The target is the heavy metal RND transporter from Hyphomicrobiales, possibly a single domain of it.

Target sequence: MPVVTLSARRLSFSLAATALLVTAGVARADIKDYELQLVKAEVNSGDTVVAVRIVNKKTGAPVPDAVVFSKRLDMAPDNMASMVAPLEPAPAAEAGVYGFKTNISHPGRWQLSVAAKLQGETGTLQGRFVVKAVP

Starting nanobody, numbered sequentially: QVQLQESGGGLVQAGGSLRLSCAASGRTEHIDQAAWFRQTPGKEREFVAAIYFFDGGKLYADSVKGRLTISRGNAKNTVSLQMNVLKPDDTAVYYCAAVEPGASEGSYYWGQGTQVTVSS

The predicted pose of the binder on its target:
Amino acid sequence: MPVVTLSARRLSFSLAATALLVTAGVARADIKDYELQLVKAEVNSGDTVVAVRIVNKKTGAPVPDAVVFSKRLDMAPDNMASMVAPLEPAPAAEAGVYGFKTNISHPGRWQLSVAAKLQGETGTLQGRFVVKAVP
Amino acid sequence: QVQLQESGGGLVQAGGSLRLSCAASGRTEHIDQAAWFRQTPGKEREFVAAIYFFDGGKLYADSVKGRLTISRGNAKNTVSLQMNVLKPDDTAVYYCAAVEPGASEGSYYWGQGTQVTVSS
């Protein structure tokens, strides 16, 4: 099913000497077609928001209905992995952005780890990002 | 309600560079991302690059990574695509696209397109 140009509808079906085979059921993208991106790699210490973006790599479209089921913010990059900041969901700044209110106790390098499920996909989208907290 | 106009296309030899520009007019205050797509005859439009206005985040198709750069233009409501080390396979009509908040895939505003031709 070589549907390489994934228009917004992604509806359909495909092919050559057997081009008559059309199945409505195989519009599934692979989890590899999506990307987690860090939003704002530098934040202030104290009360702040850290966020990630989920996007479809084939269309550029944001993914607004993912479920982030695992999240952690700690100072592992600066060898203080037991220094963990709380993360509470924040209202979306825009479609496909998943923000978390936090309190960052120390300036330095923090690691944001995220795992998400996407509607209609199998597998898990995961990412780890360094966030720099400035004084 | 948004009109997009591309410019900067043309003929260039392989290895050369072009800079495309996209100017938006109309009701642009709610546009939250812009993108470039390209299309060759007989194929569907192919995603090239996107920029997300919230934080300036960018996304590139694997085929153009490292060679093409999307950015906000100097003029208000403009987006550009710097195209370096061009290959004959980059020959296509390039379309600018813009998206409103909450829009799903397929809810893009589209420009008319600008031809890029890369000769060997």

All structures and binding changes here were predicted by computation, not observed.

## Design 1

Y52Q, F54M and D55Q together greatly weakened predicted binding, leaving no reliable pose. In the starting CDR2, Y52 had lain against target R53 and V55 and hydrogen-bonded to the target's G60 backbone. F54 had covered target V39, K40, A93 and E94, while D55 formed a salt bridge with target R53. Two rings and a charge went at once, so their costs could not be separated.

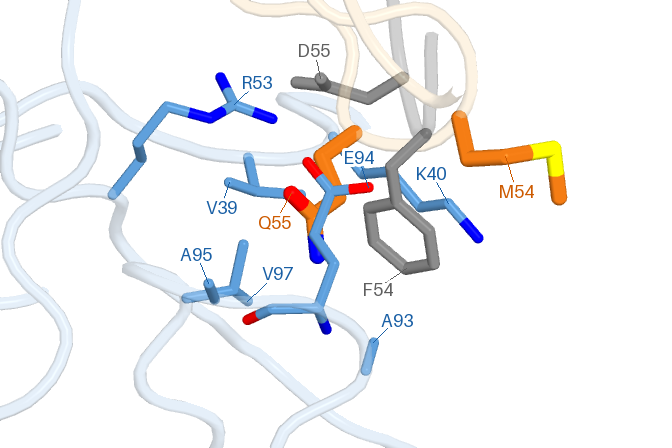
D55Q and F54M overlaid on the earlier pose, with old side chains gray, new ones orange and target residues, including V39, R53 and E94, blue. These views use one predicted model apiece and draw its polar contacts as dashes; the text goes by what most predictions agree on, which may be fewer bonds.

## Design 2

P101V, compared with the starting nanobody, was predicted to bind far worse, with no trustworthy pose. P101 had made no steady target contact, so contacts did not explain this. The proline may have helped shape CDR3.

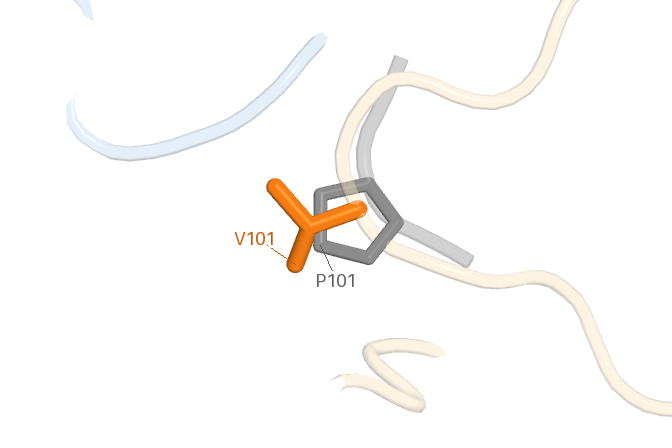
P101V overlaid on the earlier pose, with no target residue close enough to draw.

## Design 3

Next came F53S, which enhanced predicted binding and was kept. The phenylalanine had no steady partner, whereas S53 and neighboring F54 both gained backbone hydrogen bonds to target E94. Removing the ring probably let CDR2 settle against that target loop.

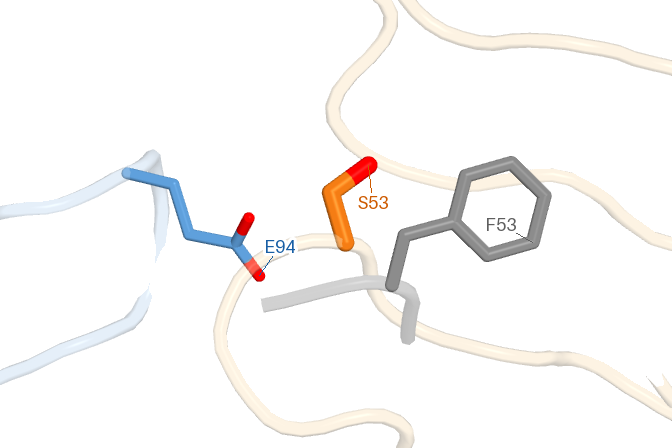
F53S beside target E94.

## Design 4

When Y52Q, D55T and L59T were introduced, the predicted complex was much weaker than with the best design so far, and its pose was uncertain. The changes removed the tyrosine ring, the salt bridge to target R53 and the leucine resting on target V55 and K57. Smaller polar groups presumably covered these target strands poorly.

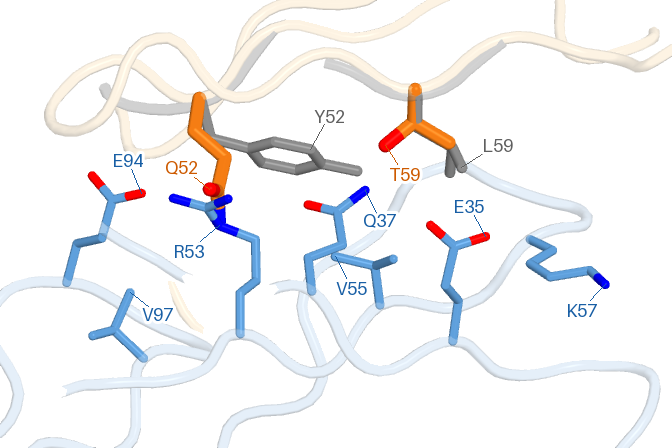
L59T and Y52Q overlaid on the earlier pose near target R53, V55 and K57.

## Design 5

D32P, F54Y and L59I appeared highly unfavorable to predicted binding. P32 removed a like-charge approach to target E94 but made no steady contact. Y54 traded target K40 for V97, and I59 still met target V55 and K57. Such modest differences did not account for the loss.

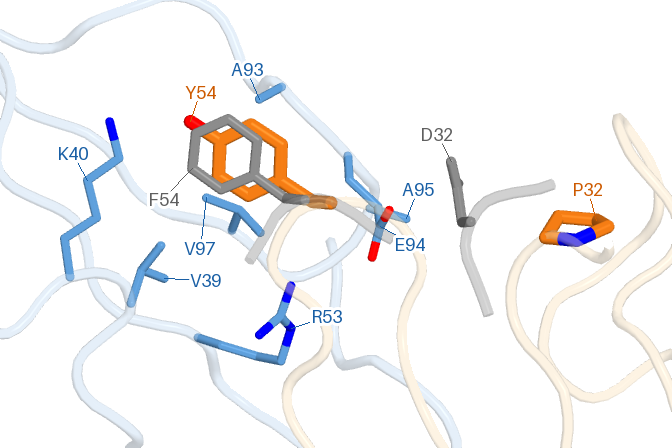
F54Y and D32P near target V39, A93, E94 and V97.

## Design 6

What F54L and K58T did was strengthen predicted binding, and both were carried forward. L54 exchanged target K40 for V97 while retaining V39, A93 and E94, a largely aliphatic patch that may suit leucine. T58 preserved the backbone hydrogen bond to target Q37, which evidently did not require lysine. Neither change was tested alone.

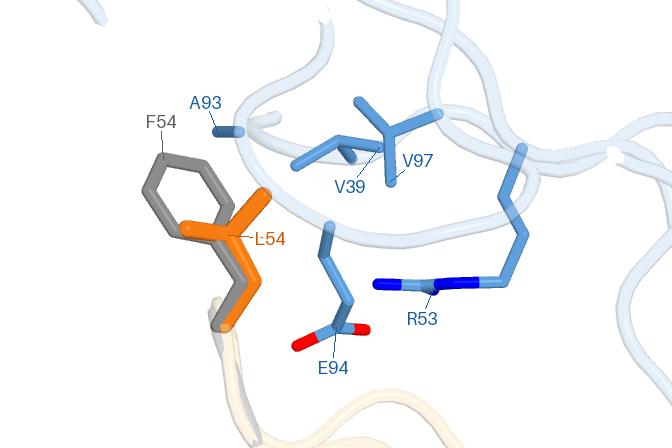
F54L near target V39, A93, E94 and V97, with the old binder overlaid on the new pose.

## Design 7

Against the best design so far, D32S, P101V and S104G gave worse predicted binding. S32 removed the charge beside target E94 but only grazed it, and binder L54 lost its backbone hydrogen bond to that residue. Positions 101 and 104 had no steady contacts before or after. P101V was the likeliest cause, given its earlier result.

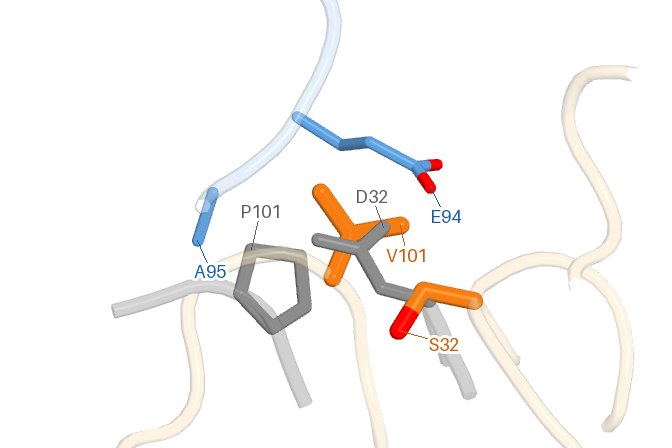
D32S and P101V near target E94 and A95.

## Design 8

Here Q33S, G106P and Y108D were examined. Predicted binding fell sharply, and no dependable pose emerged. Q33 had hydrogen-bonded to the target's G60 backbone, Y108 had brushed target A61, and G106 had no steady contact. The lost bond, a stiffer CDR3 or the new charge could each have contributed.

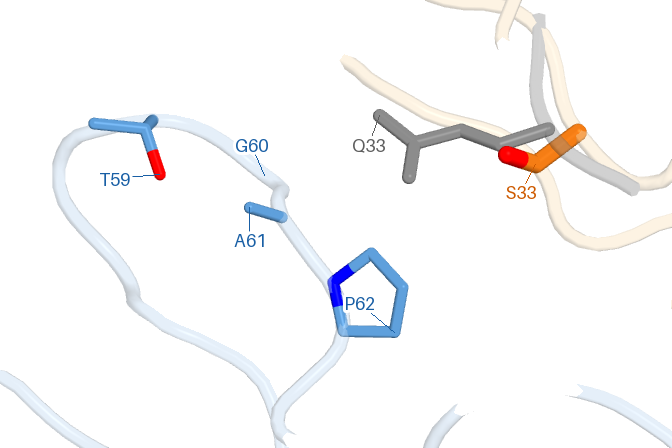
Q33S overlaid on the earlier pose beside target T59, G60, A61 and P62.

## Design 9

With Q33S, V99I and S104G, the modelled complex was tighter, and all three were kept. The pose shifted, and S33 gave up the bond to target G60, only skimming target E94. The longer I99 reached target P62, where valine had made no steady contact, while G104 still had no partner. Added hydrophobic contact plausibly helped, and the Q33 bond was dispensable in this setting.

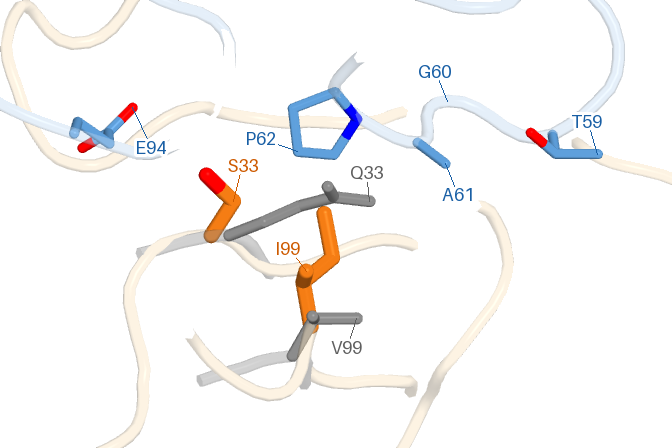
Q33S and V99I near target G60, P62 and E94.

## Design 10

D32S alone seemed inconsequential for predicted binding and was not kept. Serine stayed against target E94 without the like charge. As the pose shifted, binder P101 gained target A95 but I99 lost target P62, so gains and losses may have cancelled.

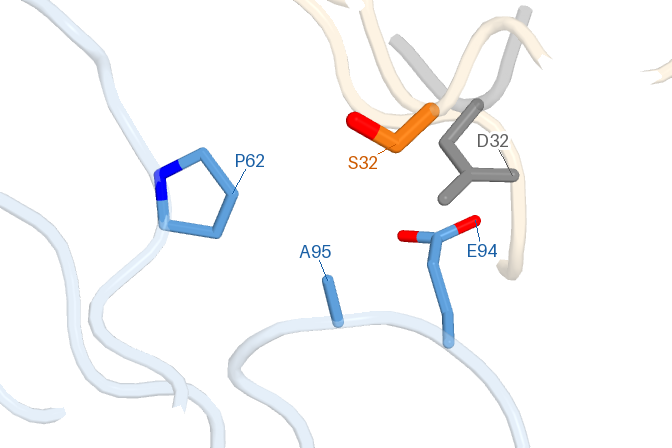
D32S near target P62, E94 and A95.

## Design 11

H30G, D32S and G106P strengthened predicted binding, giving a new best design so far. Position 30 had no steady contact either way, and S32 lay against target E94. P106 rested on target A61, which glycine had only brushed. In the shifted pose, binder I99 moved from target P62 to G60 and A61, P101 took over P62, and L54 lost target V39.

Since D32S alone had been neutral, a closer CDR3 fit was a plausible, though unisolated, explanation. With Q33S and G106P both now accommodated, Y108D became the main suspect in design 8.

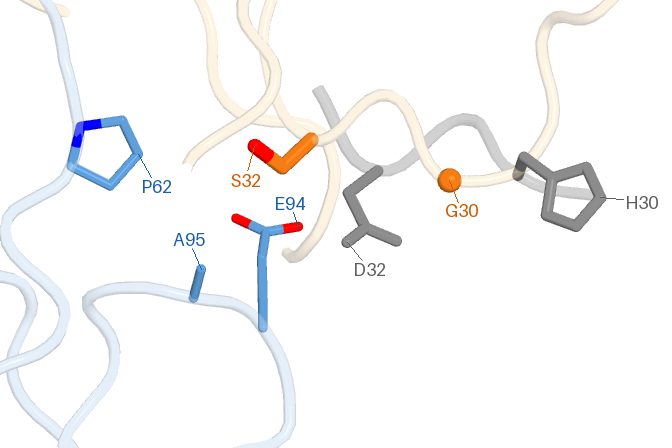
D32S and H30G near target P62, E94 and A95.

## Design 12

G102A was predicted to be roughly equivalent to the best design so far and was not retained. Both residues only grazed target P64, so the extra methyl apparently found little to bury.

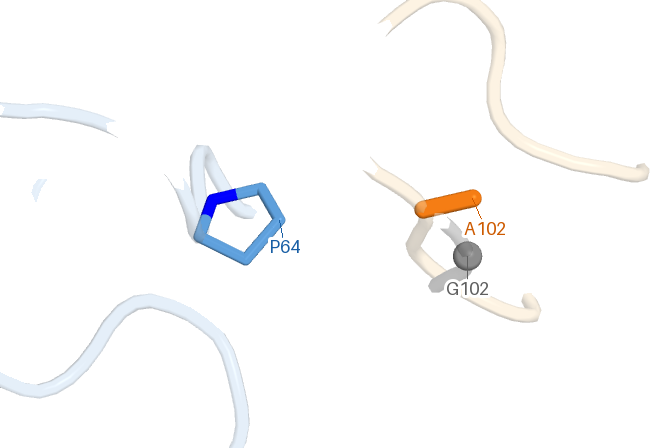
G102A beside target P64.

## Design 13

Next was L59I, which greatly diminished predicted binding. Isoleucine retained target V55 and K57 and even added E35, so lost contacts were not the explanation. Branching near the backbone may fit badly here. Isoleucine and threonine share that feature, which could also help explain designs 4 and 5.

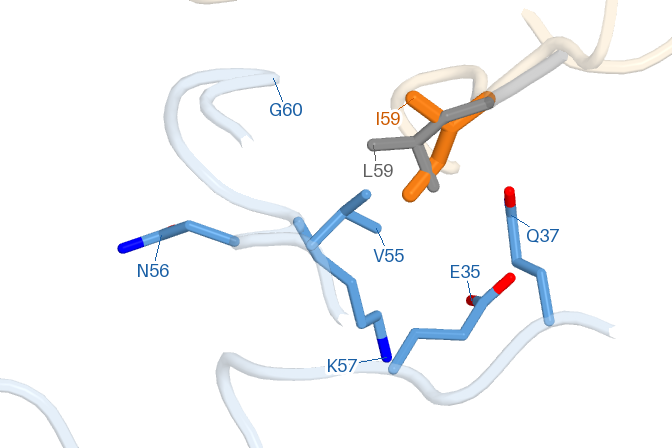
L59I near target E35, V55 and K57.

## Design 14

Once S32A, P106R and Y108K were introduced, the predicted complex was weaker. Position 32 lost target E94, position 106 lost target A61, and position 108 lost the hydrogen bond tyrosine had by then formed to the target's T59 backbone. Binder I99 slipped from target G60 and A61 back to P62. Long, positive side chains probably suited this lysine-flanked target loop poorly.

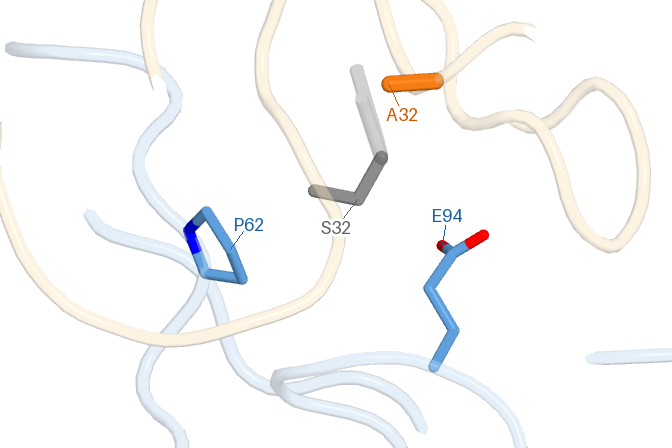
S32A near target P62 and E94.

## Design 15

D55H and G57D seemed strongly unfavorable to predicted binding. H55 gave up the salt bridge to target R53, instead contacting target V39 and K40 and hydrogen-bonding to the V39 backbone. D57 formed its own bridge to R53, which glycine had only skimmed, and binder L54 gained a backbone bond to that arginine. These gains left the loss unexplained, though the acid's position or glycine's flexibility may have mattered.

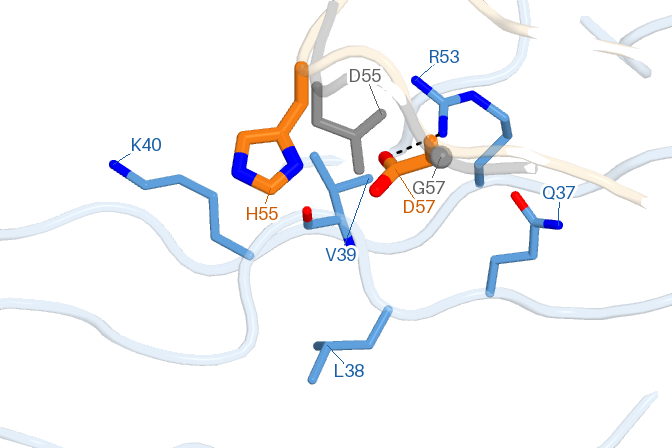
D55H and G57D near target V39, K40 and R53.

## Design 16

S33N and Y52P weakened predicted binding severely, and the binder could not be placed reliably. S33 had only brushed target P62, so the tyrosine was the likelier loss. Proline could supply neither its broad face against target R53 and V55 nor its hydrogen bond to target G60.

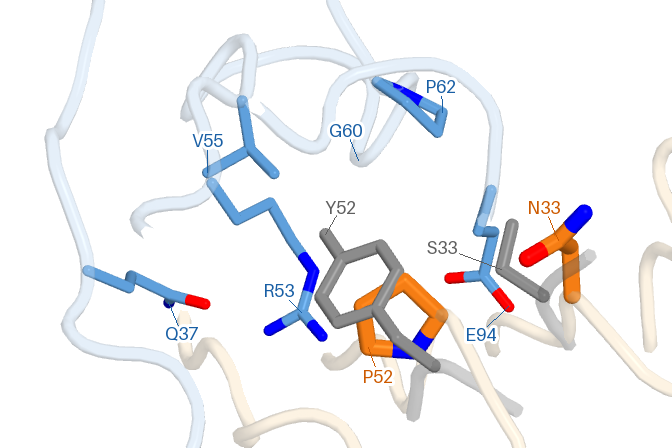
Y52P and S33N overlaid on the earlier pose near target R53, V55, G60 and P62.

## What the predictions favor

Design 11 was the best overall, with a confidently modelled interface and far better predicted binding than the start. It carried H30G, D32S, Q33S, F53S, F54L, K58T, V99I, S104G and G106P.

Final sequence: QVQLQESGGGLVQAGGSLRLSCAASGRTEGISSAAWFRQTPGKEREFVAAIYSLDGGTLYADSVKGRLTISRGNAKNTVSLQMNVLKPDDTAVYYCAAIEPGAGEPSYYWGQGTQVTVSS

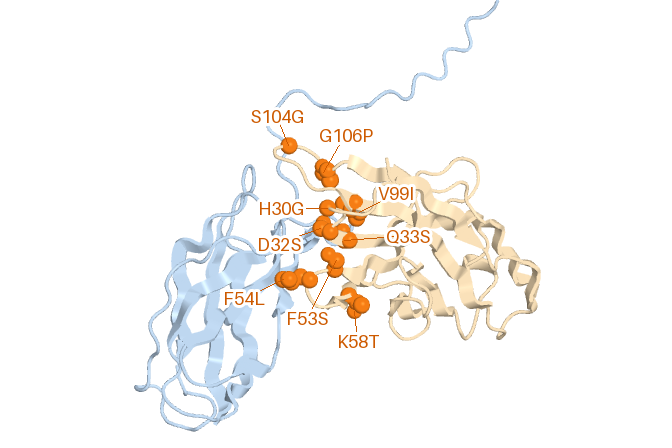
The final complex, with the target pale blue, the binder pale orange and side chains that differ from the start as orange spheres.

In CDR2, the predictions favored tyrosine at 52 over target R53 and V55, aspartate at 55 paired with target R53, and leucine at 59 on target V55 and K57. A small serine at 53 was preferred, probably letting the backbone reach target E94. The best design also placed leucine at 54 against target A93, E94 and V97, and bonded to target Q37 through the backbone of T58.

The target loop from K58 to P62 favored mostly nonpolar partners: binder I99, P101 and P106, with Y108 bonding to its backbone. Framework F37 and F47 also covered it, though neither was varied.

The clearest things to avoid were isoleucine at binder position 59 and valine at 101, each very costly alone in the predictions. Replacing Y52 or D55, or putting charges at 106 or 108, also consistently accompanied weaker predicted binding, though only in combination with other changes.